Researcher: The target is an anti-sigma factor antagonist from Actinomycetes: MSPLNIVTQNTSTGPVLQIVGDLDYFTAPELRESASELTLRTGQLLVMDLAGLEFCDSSGINALLGVRSVARAHSADTALAAVPANLLRILRIAGLDHVFTFLPHA

The starting nanobody, numbered sequentially, is: QVQLVESGGGLVQAGGSLRLSCAASGFTFSIFDMYWYRQAPGKEREWVAAIMVIANFAEYADSVKGRFTISRDNAKNTVYLQMNSLKPEDTAVYYCYVKLGRKYWGQGTQVTVSA

This is the structural model for those sequences.
Amino acid sequence: MSPLNIVTQNTSTGPVLQIVGDLDYFTAPELRESASELTLRTGQLLVMDLAGLEFCDSSGINALLGVRSVARAHSADTALAAVPANLLRILRIAGLDHVFTFLPHA
Amino acid sequence: QVQLVESGGGLVQAGGSLRLSCAASGFTFSIFDMYWYRQAPGKEREWVAAIMVIANFAEYADSVKGRFTISRDNAKNTVYLQMNSLKPEDTAVYYCYVKLGRKYWGQGTQVTVSA
């Protein structure tokens, strides 16, 4: 059983990926695959909901950037919702706080 | 086989210094974040420091900020913890840790700080 669970929801503005559990080197491919399976249209917003995220390391952050790349390839934007405080601090130190749109809730 | 082997622990007086090492093998060391944890007798294991591959930076628990420095040498597959201004409350078994899907811990090295 994978320690990562991804639930896809569709909204009027775009898909939402609910990312629950551990996002690391070994689970990152599951996230990338879920993103590649989305139907994305120009101008949509792909939201990655991190409310249930329990672990995220450097490989996990790279996976989030990879999902952003998928969205941009379809002329869609990305946002991170409900980012855990520890992860937000890491993103700011790494200079990635301007790369993503941040939302308080998905 | 994933192995993490800590060394460098010992007995030191308060105010002293120690440098811990963790030799890693069995995985591609340079692409994974590395962590130090510690566990005092009768207490839960607690996070001490992390060295993150992304942006190549270090992060510390509030209780050790300014006193401890984590570093790594990718050529030697080794992570270090320089511990300065040691206090009796730093007495613990110190563990090297990596998450490679599963959680991997070293055997630990004892640090004892006498008053």
């Amino acid at each position: 059983m994978s320690p990562l669970n991804i639930v896809t929801q569709n909204t009027s503005t775009g898909p939402v990926l609910q990312i629950v559990g551990d996002l690391d080197y070994f689970t990152a491919p599951e996230l990338r695959e879920s993103a590649s399976e989305l139907t994305l249209r120009t101008g949509q917003l792909l939201v990655m909901d991190l409310a249930g995220l329990e672990f995220c390391d450097s490989s996990g952050i790279n996976a989030l950037l990879g999902v952003r790349s998928v969205a941009r390839a379809h002329s869609a934007d990305t946002a991170l919702a409900a980012v855990p405080a520890n992860l937000l601090r890491i993103l700011r130190i790494a200079g990635l706080d301007h790369v993503f749109t941040f939302l308080p809730h998905a | 086989q994933v192995q993490l082997v800590e060394s460098g622990g010992g007995l030191v007086q308060a105010g002293g210094s120690l440098r811990l090492s963790c030799a890693a093998s069995g995985f591609t060391f340079s692409i994974f974040d590395m962590y130090w944890y510690r566990q005092a007798p009768g207490k839960e294991r607690e996070w001490v420091a992390a060295i993150m591959v992304i942006a190549n930076f270090a992060e510390y628990a509030d209780s050790v900020k300014g006193r401890f420095t984590i570093s790594r040498d990718n050529a030697k597959n080794t992570v270090y913890l320089q511990m300065n201004s040691l206090k009796p409350e730093d007495t613990a078994v110190y563990y090297c840790y990596v998450k490679l899907g599963r959680k991997y811990w070293g055997q630990g090295t004892q640090v004892t700080v006498s008053a």

Modeller: All structures and outcomes here come from computational prediction, not from an assay.

Researcher: Is changing the binder's leucine 100 to isoleucine and glycine 101 to alanine harmful or helpful?

Modeller: Harmful, by prediction. Both new CDR3 residues rest against the target's Phe26, which Gly101 only grazed, but the binder's Phe32 loses that ring. The pair may disturb the fit around Phe26, so the starting design remains the running best.

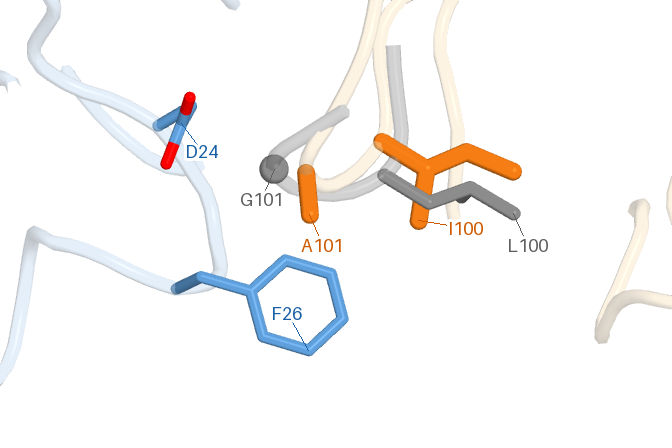
Leucine 100 to isoleucine and glycine 101 to alanine near target Asp24 and Phe26, with old side chains gray, new ones orange and target residues blue. The close-ups each come from a single predicted structure, whose polar contacts are dashed; the description keeps to bonds found in a majority of the models.

Researcher: With phenylalanine 57 to leucine, would the binder hold the target more firmly?

Modeller: Yes, it is predicted to. In CDR2, Phe57 lay against the target's Ile90 and Ile93, while leucine keeps only Ile93. The binder's Lys65 also nears the target's like-charged Arg89, so the contacts don't explain the gain. This mutant becomes the running best.

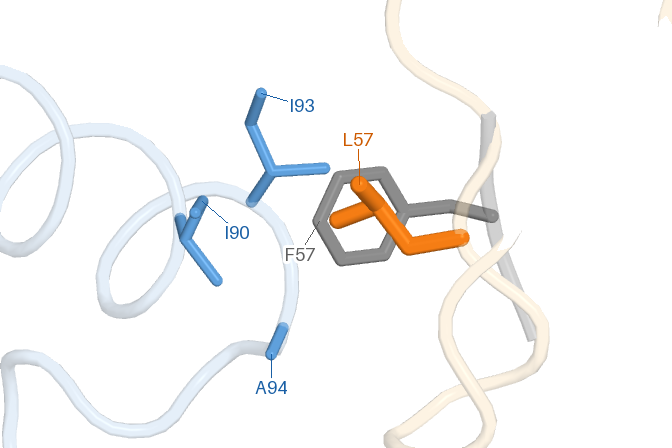
Phenylalanine 57 to leucine, with target Ile90, Ile93 and Ala94.

Researcher: Do isoleucine 31 to lysine and lysine 99 to asparagine leave affinity intact?

Modeller: No, predicted affinity drops sharply. Ile31 in CDR1 touched the target's Tyr25, and Lys99 in CDR3 formed salt bridges with its Asp22 and Asp24. The mutant has no reliable modelled placement, and either substitution could be responsible.

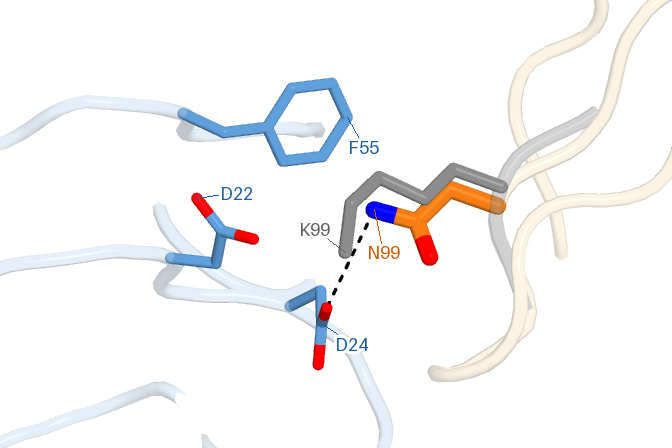
Lysine 99 to asparagine, with target Asp22, Asp24 and Phe55.

Researcher: Does isoleucine 54 to histidine hurt or help the complex?

Modeller: It is predicted to hurt. This CDR2 residue keeps its contacts with the target's Ser58 and Ile61, but trades Leu96 for a hydrogen bond to Asn62. A polar ring probably suits this largely hydrophobic spot less well, even with the extra bond.

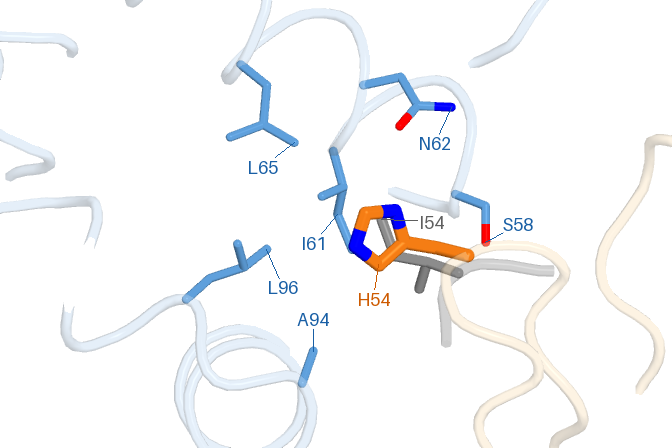
Isoleucine 54 to histidine, with target Ser58, Ile61, Asn62 and Leu96.

Researcher: Would phenylalanine 32 to valine with lysine 99 to asparagine give a firmer hold?

Modeller: No, a far weaker one is expected. Phe32 lay against the target's Tyr25 and Phe26, and valine offers less surface, but the complex is too uncertain to read. Both mutants lacking Lys99 fare badly, which casts suspicion on losing its charge.

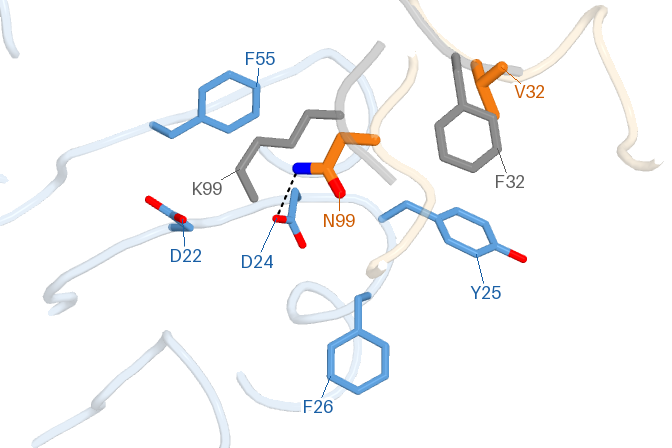
Phenylalanine 32 to valine and lysine 99 to asparagine, with target Asp22, Asp24, Tyr25 and Phe26.

Researcher: Is affinity preserved with valine 53 to leucine and glutamate 59 to leucine?

Modeller: Predicted affinity actually increases. In CDR2, residue 53 keeps its backbone hydrogen bond to the target's Ser58, while residue 59 exchanges a salt bridge with Arg89 for packing against Ile90 and Ile93. The binder's Lys99 also settles against the target's Asp22. Covering those isoleucines may be worth more than the ion pair, though neither substitution is tested alone. Both enter the running best.

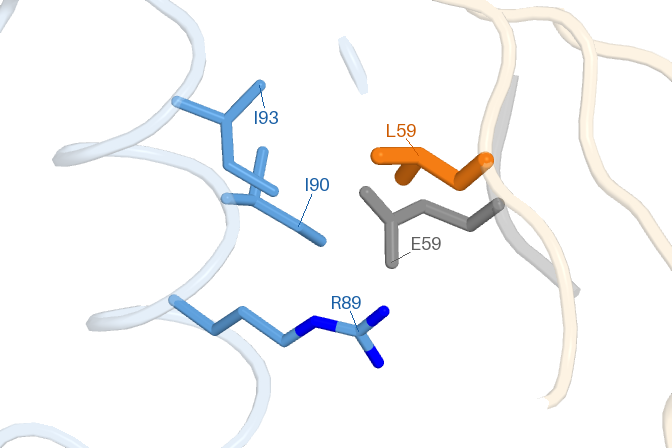
Glutamate 59 to leucine, with target Arg89, Ile90 and Ile93.

Researcher: On this background, are isoleucine 31 to lysine and lysine 99 to asparagine harmful or helpful?

Modeller: Very harmful, in the prediction. Lys31 finds no consistent partner. Asn99 still touches the target's Phe55 but loses both salt bridges, and the CDR2 changes do not appear to compensate.

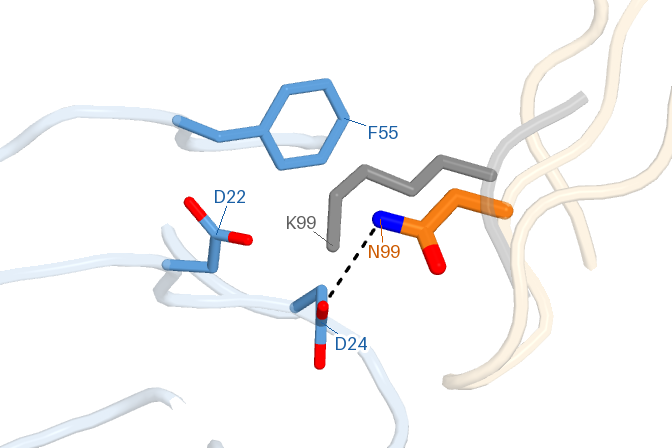
Lysine 99 to asparagine beside target Asp22, Asp24 and Phe55.

Researcher: Would the binder grip more firmly with phenylalanine 32 to tryptophan and tyrosine 35 to serine?

Modeller: No, about as firmly as before, as modelled. Trp32 still covers the target's Tyr25 and Phe26, and Ser35 gives up only glancing contacts with its Phe55 and Asp57. The binder's Lys99 loses its bridge to Asp24 and Leu100 leaves Phe26, so the larger ring may be offsetting losses. The running best stays.

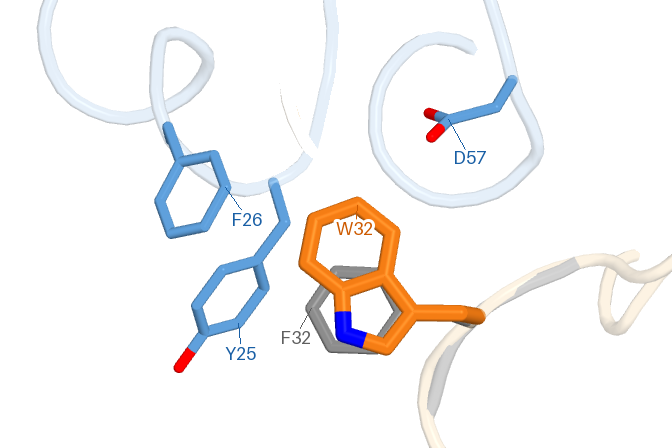
Phenylalanine 32 to tryptophan, with target Tyr25, Phe26 and Asp57.

Researcher: Does isoleucine 31 to lysine alone leave affinity intact?

Modeller: Yes, predicted affinity is intact. Lysine merely brushes the target's Tyr25 and Ser59, so the packing that isoleucine supplied seems dispensable. The substitution is not kept, but it points to position 99 as the trouble in the earlier pairs.

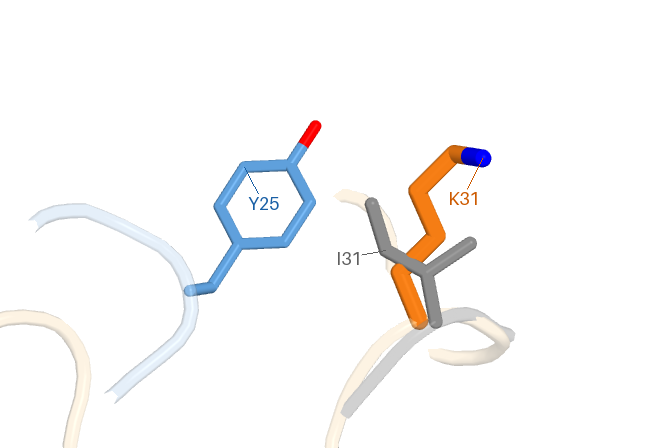
Isoleucine 31 to lysine, with target Tyr25.

Researcher: Is lysine 99 to asparagine by itself harmful or helpful?

Modeller: Strongly harmful, by prediction. Short, neutral asparagine retains the target's Phe55 but cannot form salt bridges with Asp22 and Asp24, and the binder's Leu100 slips off Phe26. Lysine likely anchors CDR3 by carrying a positive charge to this acidic loop.

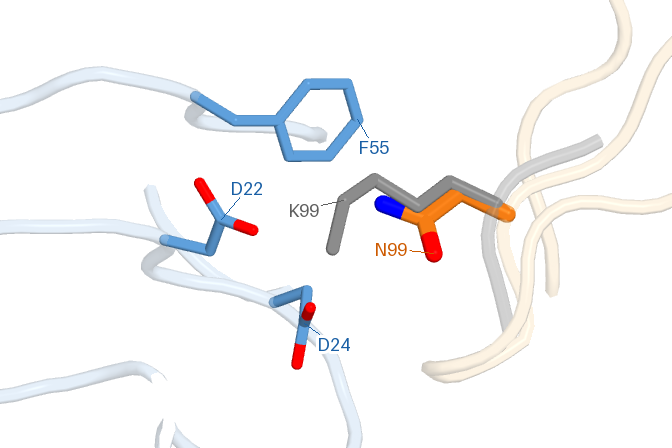
Lysine 99 to asparagine, shown against target Asp22, Asp24 and Phe55.

Researcher: Would phenylalanine 32 to tyrosine with aspartate 33 to glutamine tighten the hold?

Modeller: No, the computed hold is far weaker, with no dependable arrangement of the complex. Despite lying near the target's like-charged Asp57, the binder's Asp33 hydrogen-bonded to both the side chain and backbone of Ser58. Longer glutamine may break that geometry, but the new tyrosine hydroxyl could also contribute.

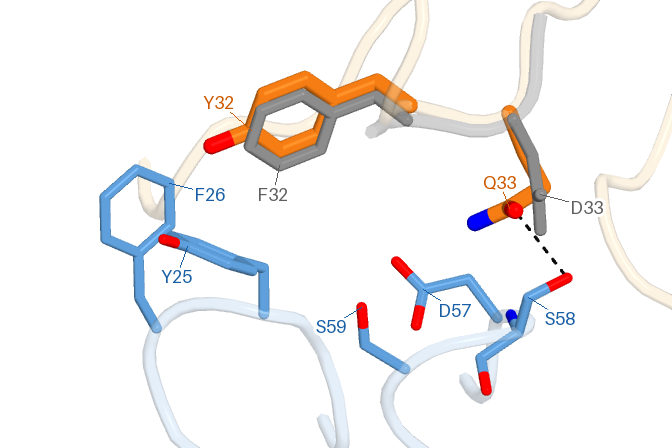
Phenylalanine 32 to tyrosine and aspartate 33 to glutamine, with target Tyr25, Phe26, Asp57 and Ser58.

Researcher: Does affinity survive lysine 99 to leucine and leucine 100 to alanine?

Modeller: No, predicted affinity falls steeply. Leu99 touches the target's Asp22, Asp24 and Phe55, Ala100 still reaches Phe26, and the binder's Gly101 gains a backbone hydrogen bond to Asp24. Yet the salt bridges are gone. Filling the space seems no substitute for the charge, although the smaller residue 100 may share the blame.

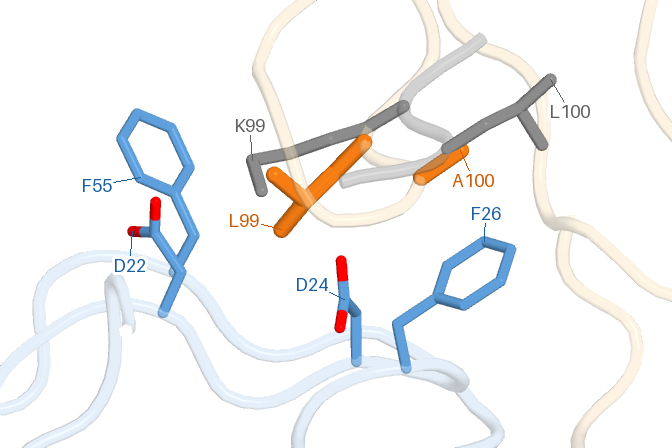
Lysine 99 to leucine and leucine 100 to alanine, with target Asp22, Asp24, Phe26 and Phe55.

Researcher: Are isoleucine 54 to phenylalanine and glycine 101 to glutamine harmful or helpful together?

Modeller: Helpful, as predicted. Phe54 keeps the isoleucine's contacts and adds the target's Leu65, Ile90 and Ala94, while the binder's Ala55 and Leu57 lose touch with Ala94. Gln101 lies against the target's Phe26, and the binder's Tyr35 now meets Phe55. Added packing at either site could explain the gain, and both substitutions join the running best.

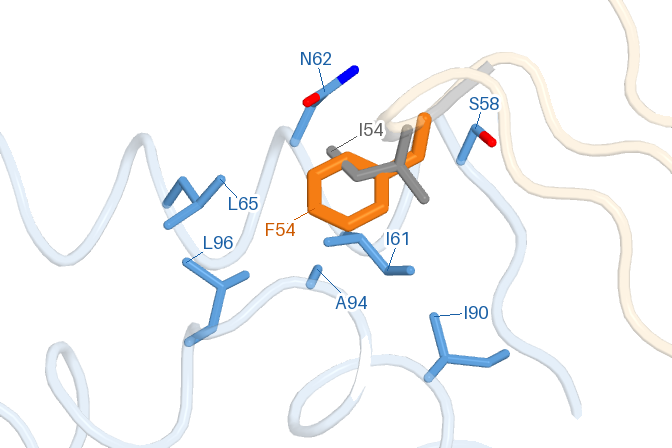
Isoleucine 54 to phenylalanine, with target Ile61, Leu65, Ile90, Ala94 and Leu96.

Researcher: Would returning phenylalanine 54 to isoleucine make the hold firmer?

Modeller: No, it is expected to stay about the same. Isoleucine gives up the target's Leu65, Ile90 and Ala94, but the binder's Ala55 and Leu57 regain Ala94. Either hydrophobic side chain seems adequate, suggesting that Gln101 supplied much of the previous gain. The running best keeps Phe54.

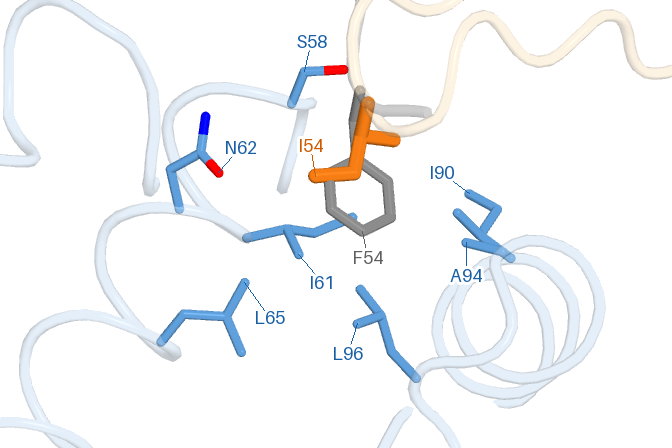
Phenylalanine 54 to isoleucine, with target Ile61, Leu65, Ile90, Ala94 and Leu96.

Researcher: Does methionine 52 to leucine leave affinity intact?

Modeller: Yes, computed affinity holds. This CDR2 residue loses the target's Asp57 but keeps Ile90, which is probably the more useful partner for a nonpolar side chain. Met52 stays.

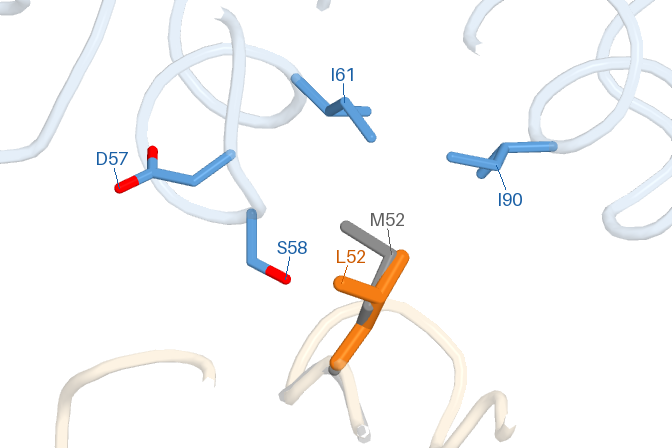
Methionine 52 to leucine, with target Asp57 and Ile90.

Researcher: Is isoleucine 31 to leucine harmful or helpful?

Modeller: Neither; it is predicted to be roughly neutral. Leucine rests on the target's Tyr25 as isoleucine did. Together with the lysine result, that suggests a tolerant position, and Ile31 stays.

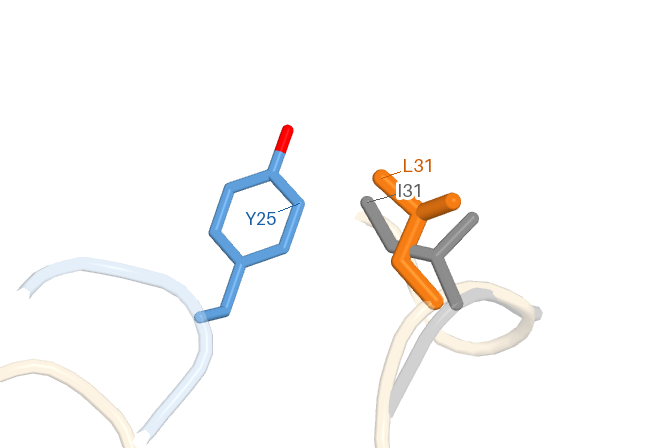
Isoleucine 31 to leucine, with target Tyr25.

Researcher: Which design is best overall?

Modeller: The one carrying Leu53, Phe54, Leu57, Leu59 and Gln101. It has a confidently modelled interface and is predicted to bind far better than the start: QVQLVESGGGLVQAGGSLRLSCAASGFTFSIFDMYWYRQAPGKEREWVAAIMLFANLALYADSVKGRFTISRDNAKNTVYLQMNSLKPEDTAVYYCYVKLQRKYWGQGTQVTVSA

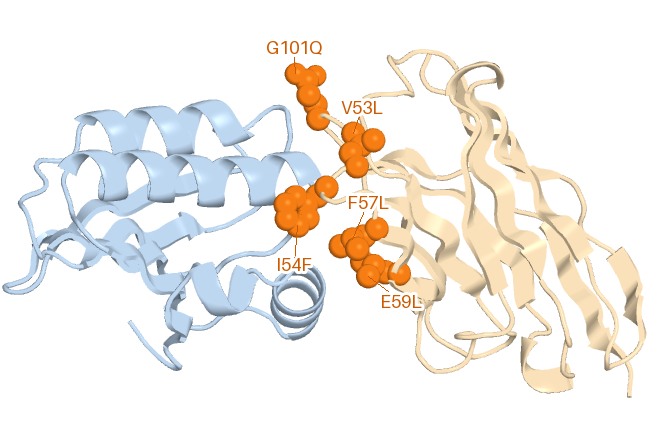
The whole final complex, with the target pale blue, the binder pale orange and side chains that differ from the start as orange spheres.

Researcher: What does this target want from a binder?

Modeller: Most clearly, the predictions favor lysine at binder position 99, facing the target's Asp22 and Asp24. They favor hydrophobic side chains along its helices: methionine or leucine at binder position 52, isoleucine or phenylalanine at 54, and leucine at 57 and probably 59. The target's Tyr25 and Phe26 are well served by the binder's Phe32, Leu100 and Gln101, while position 31 is permissive. The target's Ser58 takes hydrogen bonds from the binder's Asp33 and the backbone at 53 and 54, a network that looks worth preserving.

The predictions argue against a neutral residue at binder position 99, histidine at 54, Ile100 paired with Ala101, and Tyr32 paired with Gln33.